Interviewer: The surface this nanobody covers on the head-tail adaptor protein is a patch of strands and adjoining loops, with hydrophobic and charged side chains side by side.

The target sequence is: MATQARTDVFNDGLLAYGSVETKRIKGKAVGKVFSEAGRLYFAFMEARSSDYALAEGDNVSIDLKVKTPYEPGFSKRKPSQVVLEGEQYDVVSLDWDAGKTKLFWYLQKGGE

The starting nanobody is: QVQLVESGGGLVQAGGSLRLSCAASGSTFRKYDVGWYRQAPGKQRELVAAITARSRAYYADSVKGRFTISRGNAKNTVYLQMNSLSVEDTAVYYCAADYVYVDPSGNLRGGFDYWGQGTQVTVSS

Predicted complex (target, then binder):
Amino acid sequence: MATQARTDVFNDGLLAYGSVETKRIKGKAVGKVFSEAGRLYFAFMEARSSDYALAEGDNVSIDLKVKTPYEPGFSKRKPSQVVLEGEQYDVVSLDWDAGKTKLFWYLQKGGE
Amino acid sequence: QVQLVESGGGLVQAGGSLRLSCAASGSTFRKYDVGWYRQAPGKQRELVAAITARSRAYYADSVKGRFTISRGNAKNTVYLQMNSLSVEDTAVYYCAADYVYVDPSGNLRGGFDYWGQGTQVTVSS
Repeated sequence: MATQARTDVFNDGLLAYGSVETKRIKGKAVGKVFSEAGRLYFAFMEARSSDYALAEGDNVSIDLKVKTPYEPGFSKRKPSQVVLEGEQYDVVSLDWDAGKTKLFWYLQKGGE
Repeated sequence: QVQLVESGGGLVQAGGSLRLSCAASGSTFRKYDVGWYRQAPGKQRELVAAITARSRAYYADSVKGRFTISRGNAKNTVYLQMNSLSVEDTAVYYCAADYVYVDPSGNLRGGFDYWGQGTQVTVSS
């Protein structure tokens, strides 16, 4: 079977994923901008306490956990940025289930 | 696969109000963010209001307190209520769909592939 019965629902919205690129005007860097690579439907997940203990000493926090359909190719290079529900996030880590049906995105609100 | 149609524009006196509607086709529209842009003659198009799939609203400083964006109960229609209009609000207003976000500098941005044809709003003094 190509697809399991519909046990996973991605109904909370659309996210865009991508990277940060340098914006240039007349060859001069003037800032950083989100560069979209693709879009996925997503659903929110409740972050657990173990999700907050990602790396000792790194001062990394997780603000949000979401799931999406699984996308092949992210095993080699994960996107660095996600925008969803009006906010831009850094992608701290990306994981998937054993059956490779969904991705779990661990997101941190981008700092000033 | 998503088609957008604006309505509700017209001529209005300064201080008056208009309500714009953006009607959408397509089963996935309820998952999209929607933005309202405007473009006055000789000006660049600007994003003035946006609403996320979960109905979180954002506004440009120039319209805060005067404009209200909302989604209808079935989420197939988005409205822009425009109050206390002035001549400076005269423009063609466009709705657009896909996603919005606030960048780290605080600027409202959108990534929109789907656009309406626009509706004219003219405010007379």

How should we read the variants?

Designer: All structures and binding outcomes here are computed predictions, not assay measurements. Each variant changes the nanobody and is compared with the parent sequence, the best design so far. Numbering runs sequentially along each chain, without an antibody scheme.

Interviewer: What happens with tyrosine 101 to leucine, in CDR3?

Designer: It is predicted to weaken binding greatly. Tyr101 lies against the target's Phe34, Val83 and Gly86, whereas the leucine variant has no reliable placement on the target. Leucine may fit poorly where a flat ring sits.

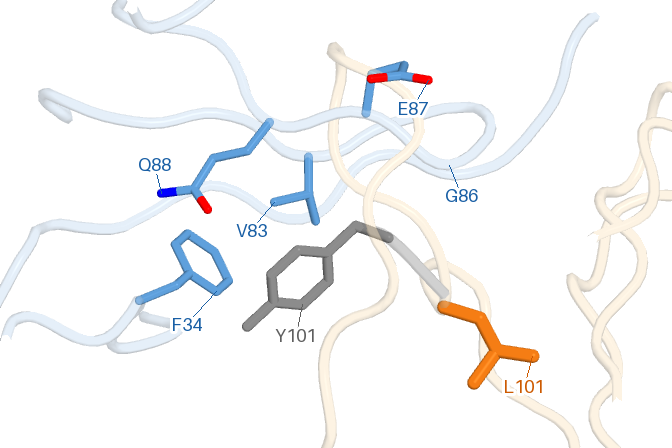
Tyrosine 101 to leucine, overlaid on the parent pose, with the old side chain gray, the new one orange, and target residues including Phe34, Val83 and Gly86 blue. Only one of the repeated predictions is pictured each time, with dashes for its possible hydrogen bonds; the text follows the consensus of the predictions, so the two can differ.

Interviewer: And tyrosine 101 to phenylalanine?

Designer: Predicted binding is again much weaker, and the pose is uncertain. The ring survives, so the hydroxyl may matter, although the tyrosine's contacts don't show why.

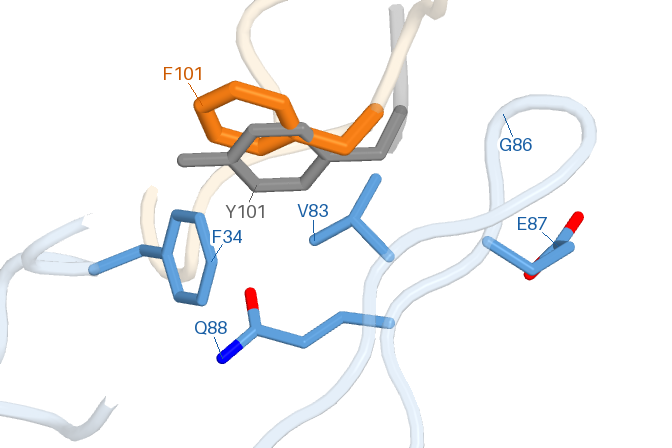
Tyrosine 101 to phenylalanine, beside target Phe34, Val83 and Gly86.

Interviewer: What about lysine 31 to leucine, in CDR1, together with tyrosine 101 to leucine?

Designer: The pair is predicted to weaken binding sharply. Lys31 hydrogen-bonds to target Asn11 and the Phe10 backbone, but the variant's contacts can't be trusted. Leu101 is damaging alone, so this says little about Leu31.

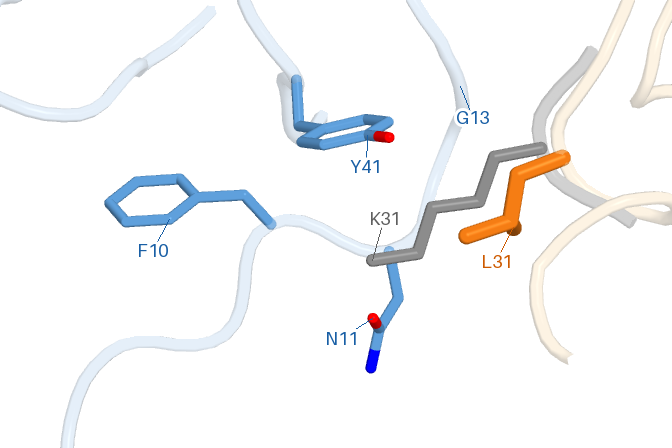
Lysine 31 to leucine, overlaid near target Phe10, Asn11 and Tyr41.

Interviewer: How does lysine 31 to tyrosine fare?

Designer: Predicted binding is about unchanged, so the parent sequence stays. Tyrosine trades the lysine's side-chain hydrogen bonds for one to the target's Thr7 backbone, still resting against Asn11, Gly13 and Tyr41. Binder Arg56 also gains a bond to the target's Glu85 backbone. Gains and losses apparently balance.

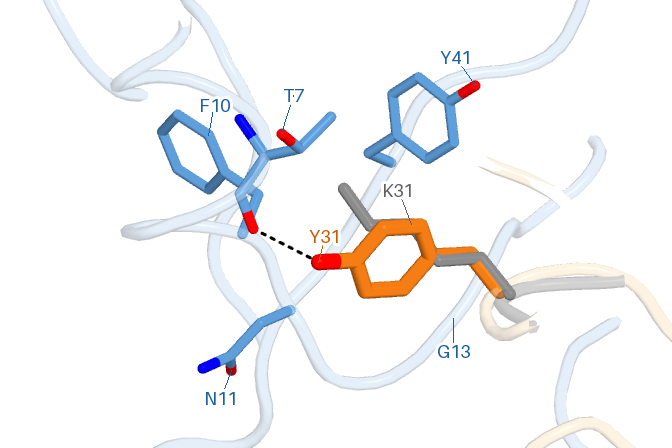
Lysine 31 to tyrosine, with target Thr7, Asn11 and Tyr41.

Interviewer: In CDR2, what does tyrosine 58 to arginine do?

Designer: It is predicted to weaken binding. Tyr58 covers target Gly86 and hydrogen-bonds to Glu87. Arginine could in principle pair with that glutamate, yet no dependable pose emerges, suggesting that charge can't replace the ring.

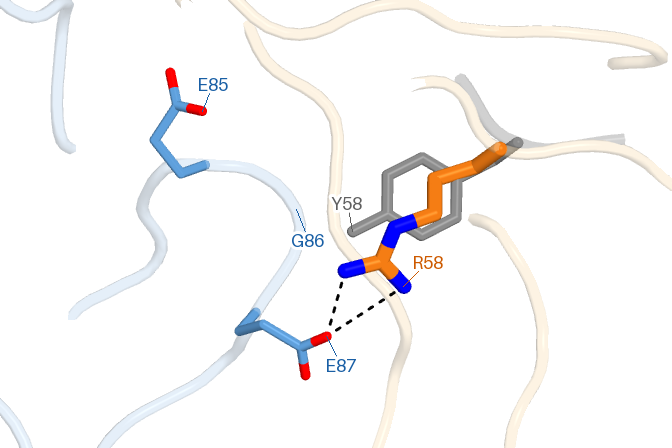
Tyrosine 58 to arginine, beside target Glu85, Gly86 and Glu87.

Interviewer: And glycine 111 to alanine, in CDR3?

Designer: Modelled binding weakens greatly. Gly111 only grazes target Arg39, yet with alanine the complex becomes uncertain. Perhaps there is no room for a methyl group, or the loop needs glycine's backbone freedom.

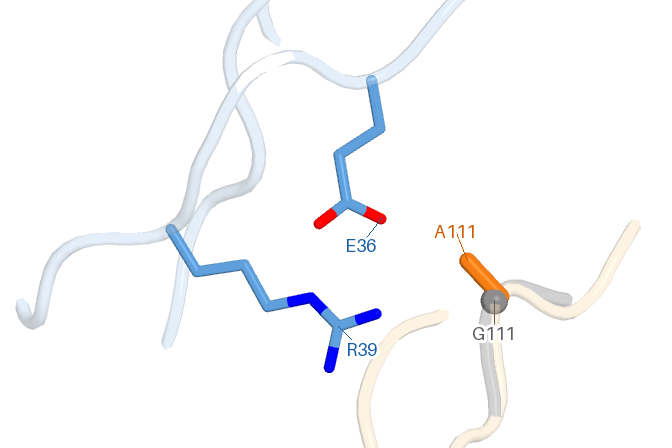
Glycine 111 to alanine, overlaid near target Glu36 and Arg39.

Interviewer: What about arginine 54 to isoleucine, in CDR2?

Designer: Much weaker binding is predicted. Arg54 forms a salt bridge with target Asp12 and lies along Phe44 and Glu85. Isoleucine, which yields no convincing pose, offers hydrophobic surface without the charge or reach.

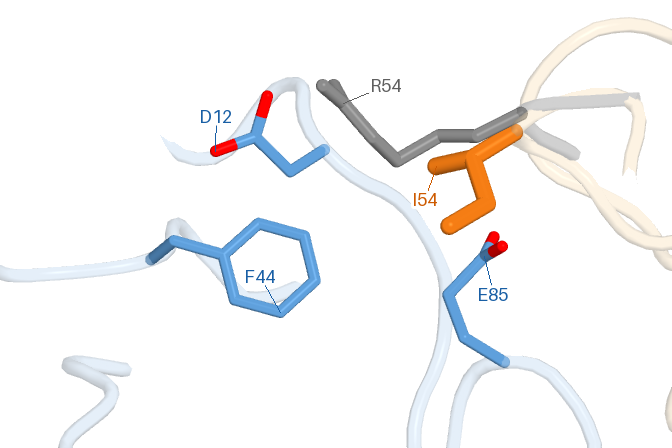
Arginine 54 to isoleucine, overlaid near target Asp12, Phe44 and Glu85.

Interviewer: And arginine 54 to serine?

Designer: That too is predicted to weaken binding greatly, leaving the placement unresolved. Serine is polar, but probably too short to reach target Asp12 or cover Phe44.

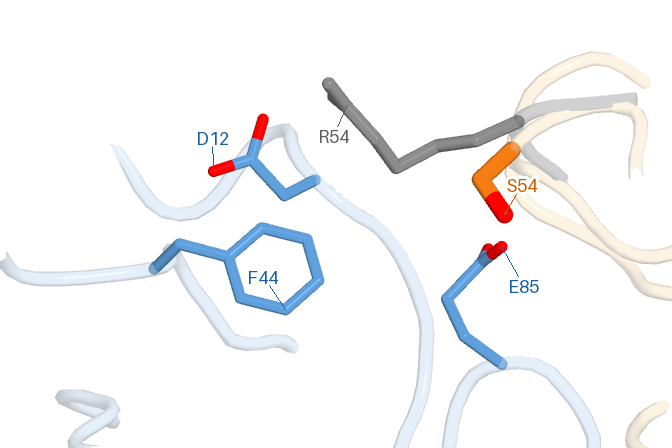
Arginine 54 to serine, overlaid near target Asp12, Phe44 and Glu85.

Interviewer: Suppose aspartate 98 to glutamate comes with tyrosine 101 to serine?

Designer: Computed binding is far weaker, with no trustworthy pose. Glutamate lengthens the CDR3 side chain that salt-bridges target Arg39, while serine removes the ring against Phe34 and Val83. The earlier variants cast suspicion on Ser101, but neither change is isolated.

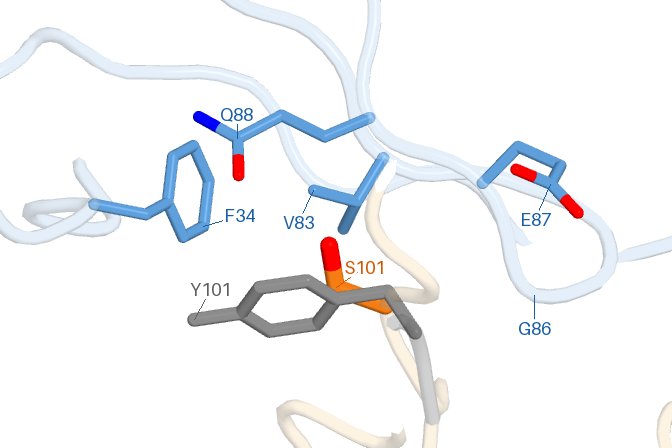
Tyrosine 101 to serine, overlaid near target Phe34, Val83 and Gly86.

Interviewer: What does lysine 31 to leucine do alone?

Designer: It is predicted to strengthen binding, and this variant becomes the parent sequence. Leucine gives up the lysine's side-chain hydrogen bonds but keeps the backbone bond to target Leu14 and the packing against Asn11, Gly13 and Tyr41, adding Thr7 and Asp12. Snug packing seems to be worth more here than those polar contacts, a benefit that Leu101 apparently masks in the earlier pair.

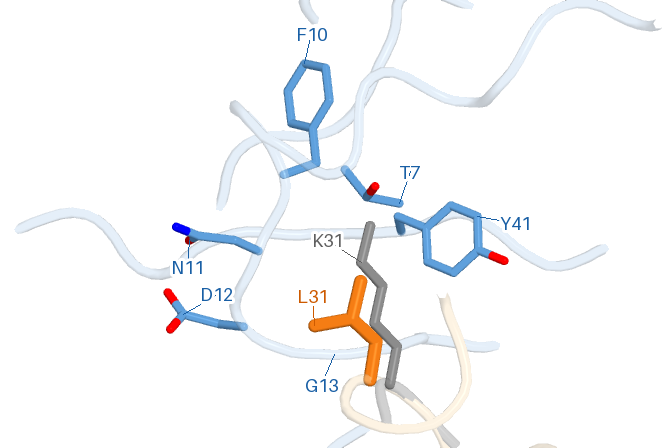
Lysine 31 to leucine, among target Thr7, Asn11, Asp12, Gly13 and Tyr41.

Interviewer: From there, what about leucine 31 to valine with alanine 53 to histidine?

Designer: Predicted binding weakens sharply, and the docking is unreliable. Valine shortens the side chain against target Tyr41, while histidine adds bulk where the CDR2 backbone bonds to target Glu85. Either could be responsible.

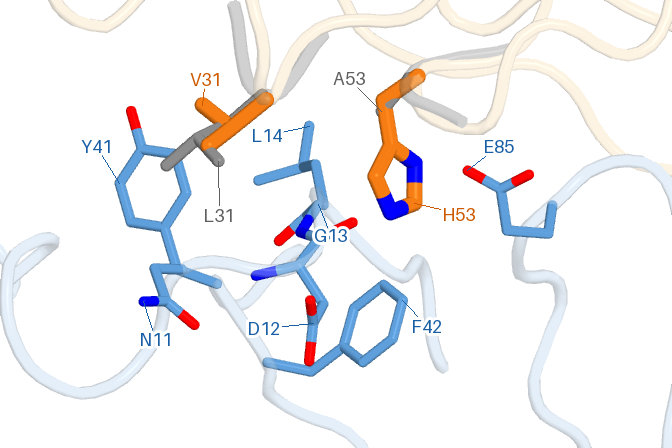
Leucine 31 to valine and alanine 53 to histidine, overlaid near target Asn11, Tyr41 and Glu85.

Interviewer: And arginine 54 to phenylalanine with valine 100 to tyrosine?

Designer: Together they are predicted to weaken binding greatly, with no settled pose. Phenylalanine can't form the salt bridge to target Asp12, consistent with the other Arg54 replacements. Val100, in CDR3, only brushes target Gly86, and the tyrosine's share is unknown.

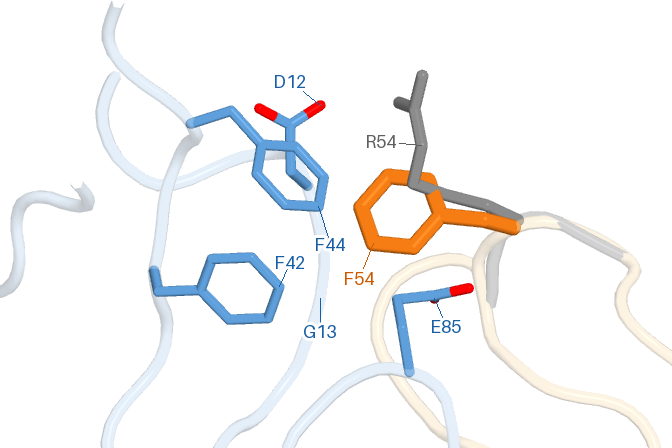
Arginine 54 to phenylalanine, overlaid near target Asp12, Phe44 and Glu85.

Interviewer: How about threonine 52 to tyrosine with tyrosine 101 to glutamine?

Designer: Binding is expected to be much weaker, and the new contacts are uncertain. Thr52, in CDR2, hydrogen-bonds to target Glu85, where a large ring may not fit. Glutamine meanwhile removes the aromatic cover over target Phe34 and Val83. The two effects can't be separated.

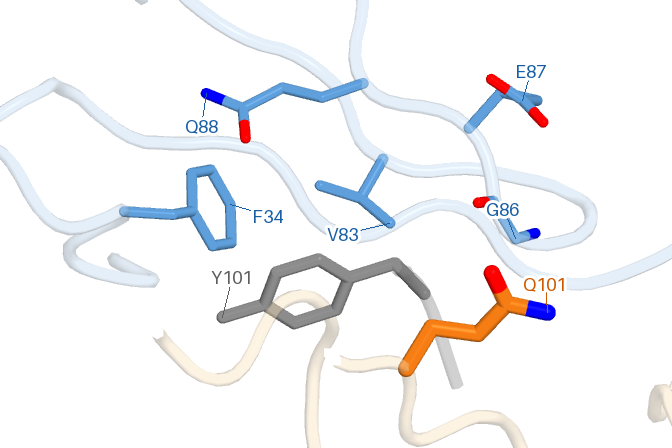
Tyrosine 101 to glutamine, beside target Phe34, Val83 and Gly86.

Interviewer: What follows from tyrosine 58 to glycine?

Designer: A large weakening of predicted binding, without a credible pose. Glycine leaves no side chain to meet target Gly86 or Glu87, and may also loosen the binder's backbone.

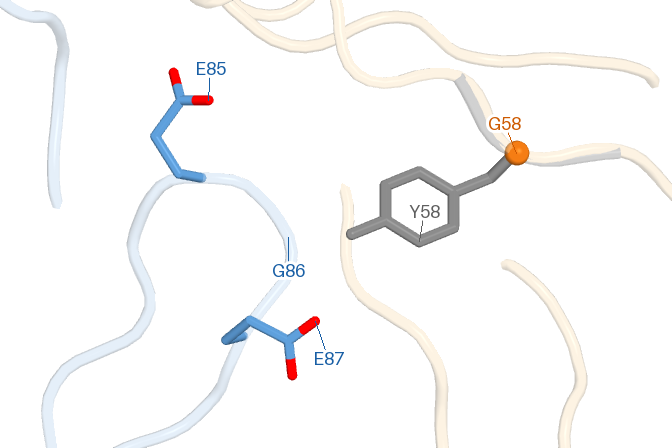
Tyrosine 58 to glycine, overlaid near target Glu85, Gly86 and Glu87.

Interviewer: And phenylalanine 112 to methionine, in CDR3?

Designer: This change is predicted to strengthen binding and is carried forward. Phe112 scarcely reaches target Arg39, and methionine makes no lasting contact. Binder Tyr58 gains a hydrogen bond to the target's Glu85 backbone, while binder Tyr32 and Asp98 lose their packing against target Leu14. The effect may be indirect, as these contacts don't clearly explain it.

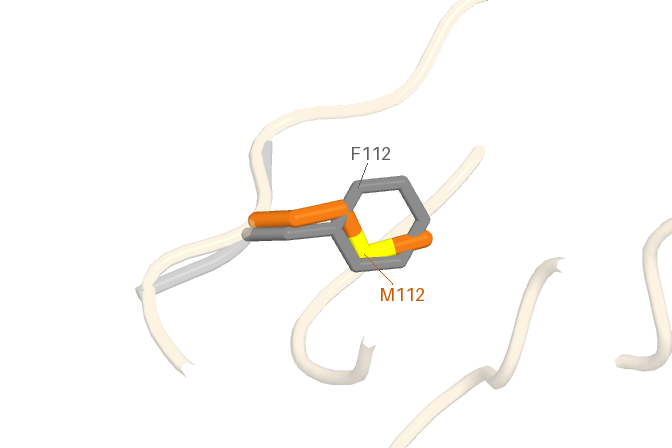
Phenylalanine 112 to methionine, with no target residue close enough to draw.

Interviewer: What about alanine 57 to threonine with aspartate 98 to glycine?

Designer: Modelled binding strengthens, and both changes join the parent sequence. Position 57, in CDR2, has no persistent target contact before or after. Gly98 loses the salt bridge to target Arg39, but the binder's Gly111 backbone now bonds to that arginine. Binder Val100 gains a backbone bond to target Gly86, and binder Tyr32 meets target Leu14 again. Glycine may let CDR3 settle better, though neither change can take the credit alone.

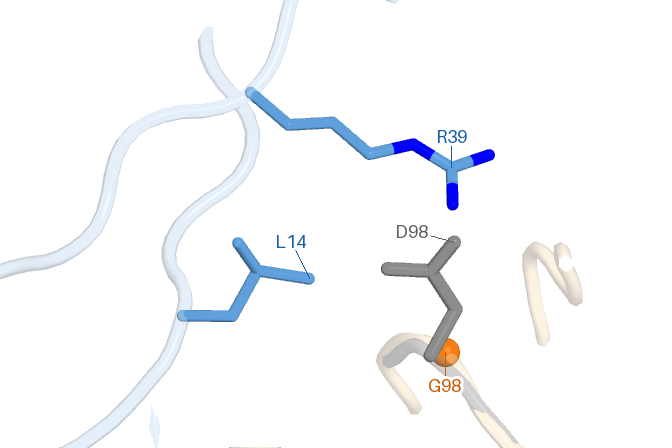
Aspartate 98 to glycine, near target Leu14 and Arg39.

Interviewer: How does tyrosine 32 to leucine fare, in CDR1?

Designer: Predicted binding holds about level, and the parent sequence keeps tyrosine. Leucine still packs against target Leu14 and Tyr41 but loses a hydrogen bond to Tyr41, which suggests that bond adds little.

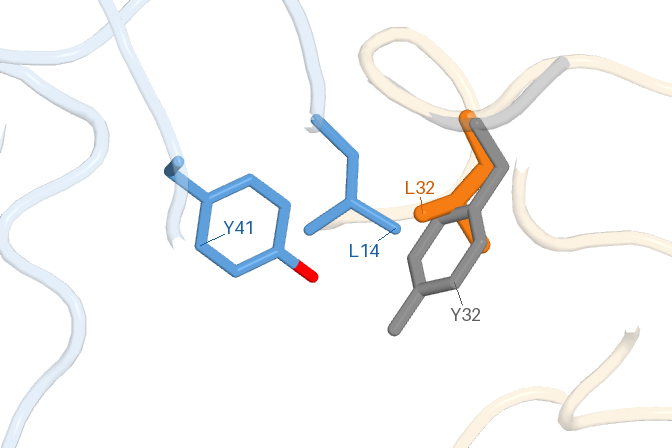
Tyrosine 32 to leucine, beside target Leu14 and Tyr41.

Interviewer: And aspartate 33 to tyrosine with serine 55 to threonine?

Designer: The prediction is for far weaker binding, with no reliable pose. Asp33, in CDR1, sits near the like charge of target Glu85, so removing it might seem helpful, but tyrosine may be too bulky. Ser55, in CDR2, has no stable contact, though its change could also contribute.

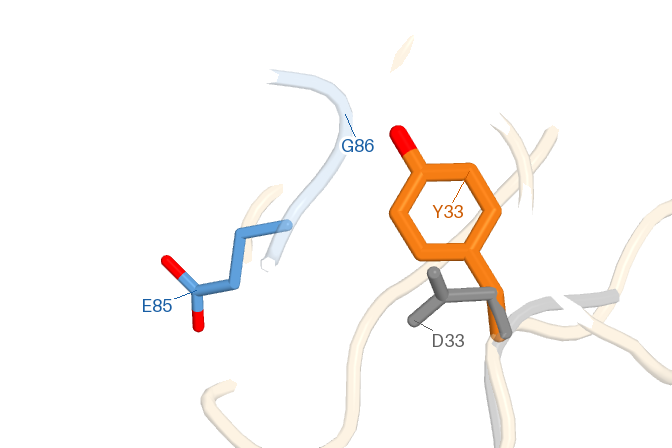
Aspartate 33 to tyrosine, near target Glu85 and Gly86.

Interviewer: What does arginine 56 to asparagine do, in CDR2?

Designer: It leaves predicted binding much the same and isn't kept. In this parent sequence Arg56 only skims target Glu85 and Glu87. Asparagine hydrogen-bonds to Glu85, apparently an even trade.

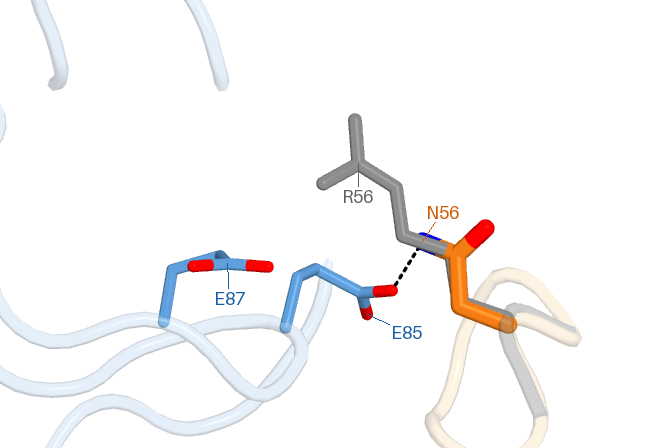
Arginine 56 to asparagine, near target Glu85 and Glu87.

Interviewer: Which design ranks highest overall?

Designer: The one combining lysine 31 to leucine, alanine 57 to threonine, aspartate 98 to glycine and phenylalanine 112 to methionine. It is predicted to bind far more strongly than the start, with a confidently modelled interface.

Its sequence is: QVQLVESGGGLVQAGGSLRLSCAASGSTFRLYDVGWYRQAPGKQRELVAAITARSRTYYADSVKGRFTISRGNAKNTVYLQMNSLSVEDTAVYYCAAGYVYVDPSGNLRGGMDYWGQGTQVTVSS

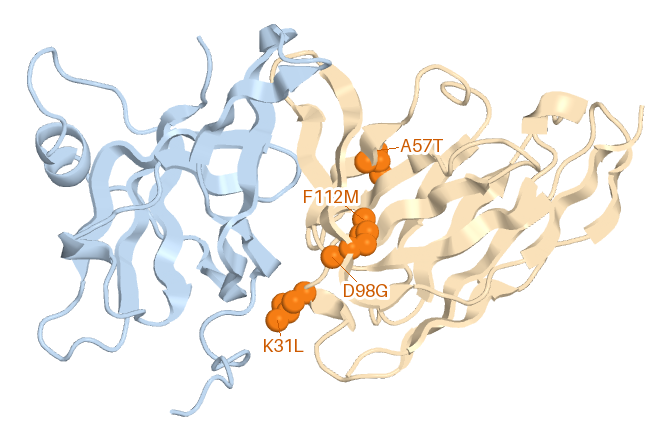
The final complex, with the target pale blue, the binder pale orange and side chains that differ from the start as orange spheres.

Interviewer: So what does this target want from a binder?

Designer: The predictions favor aromatic cover over the target's Phe34 and Val83, supplied by binder Tyr99 and Tyr101. Position 99 goes untested, but at 101 even phenylalanine falls short. Around the target's Glu85 and Gly86 loop, they favor the binder's Tyr58 ring and its long, positive Arg54, which also reaches target Asp12. Binder Thr52 and the backbones of Ala53, Val100 and Val102 hydrogen-bond to that loop, while binder Gly111 and Asp113 hold target Arg39.

Near target Tyr41, they favor leucine at binder position 31 and accept tyrosine or leucine at 32. Methionine is preferred at 112, as is Thr57 paired with Gly98. They argue against replacing the binder's Arg54, Tyr58, Tyr101 or Gly111 and, less certainly because the changes come in pairs, against bulky side chains at 33, 52 and 53.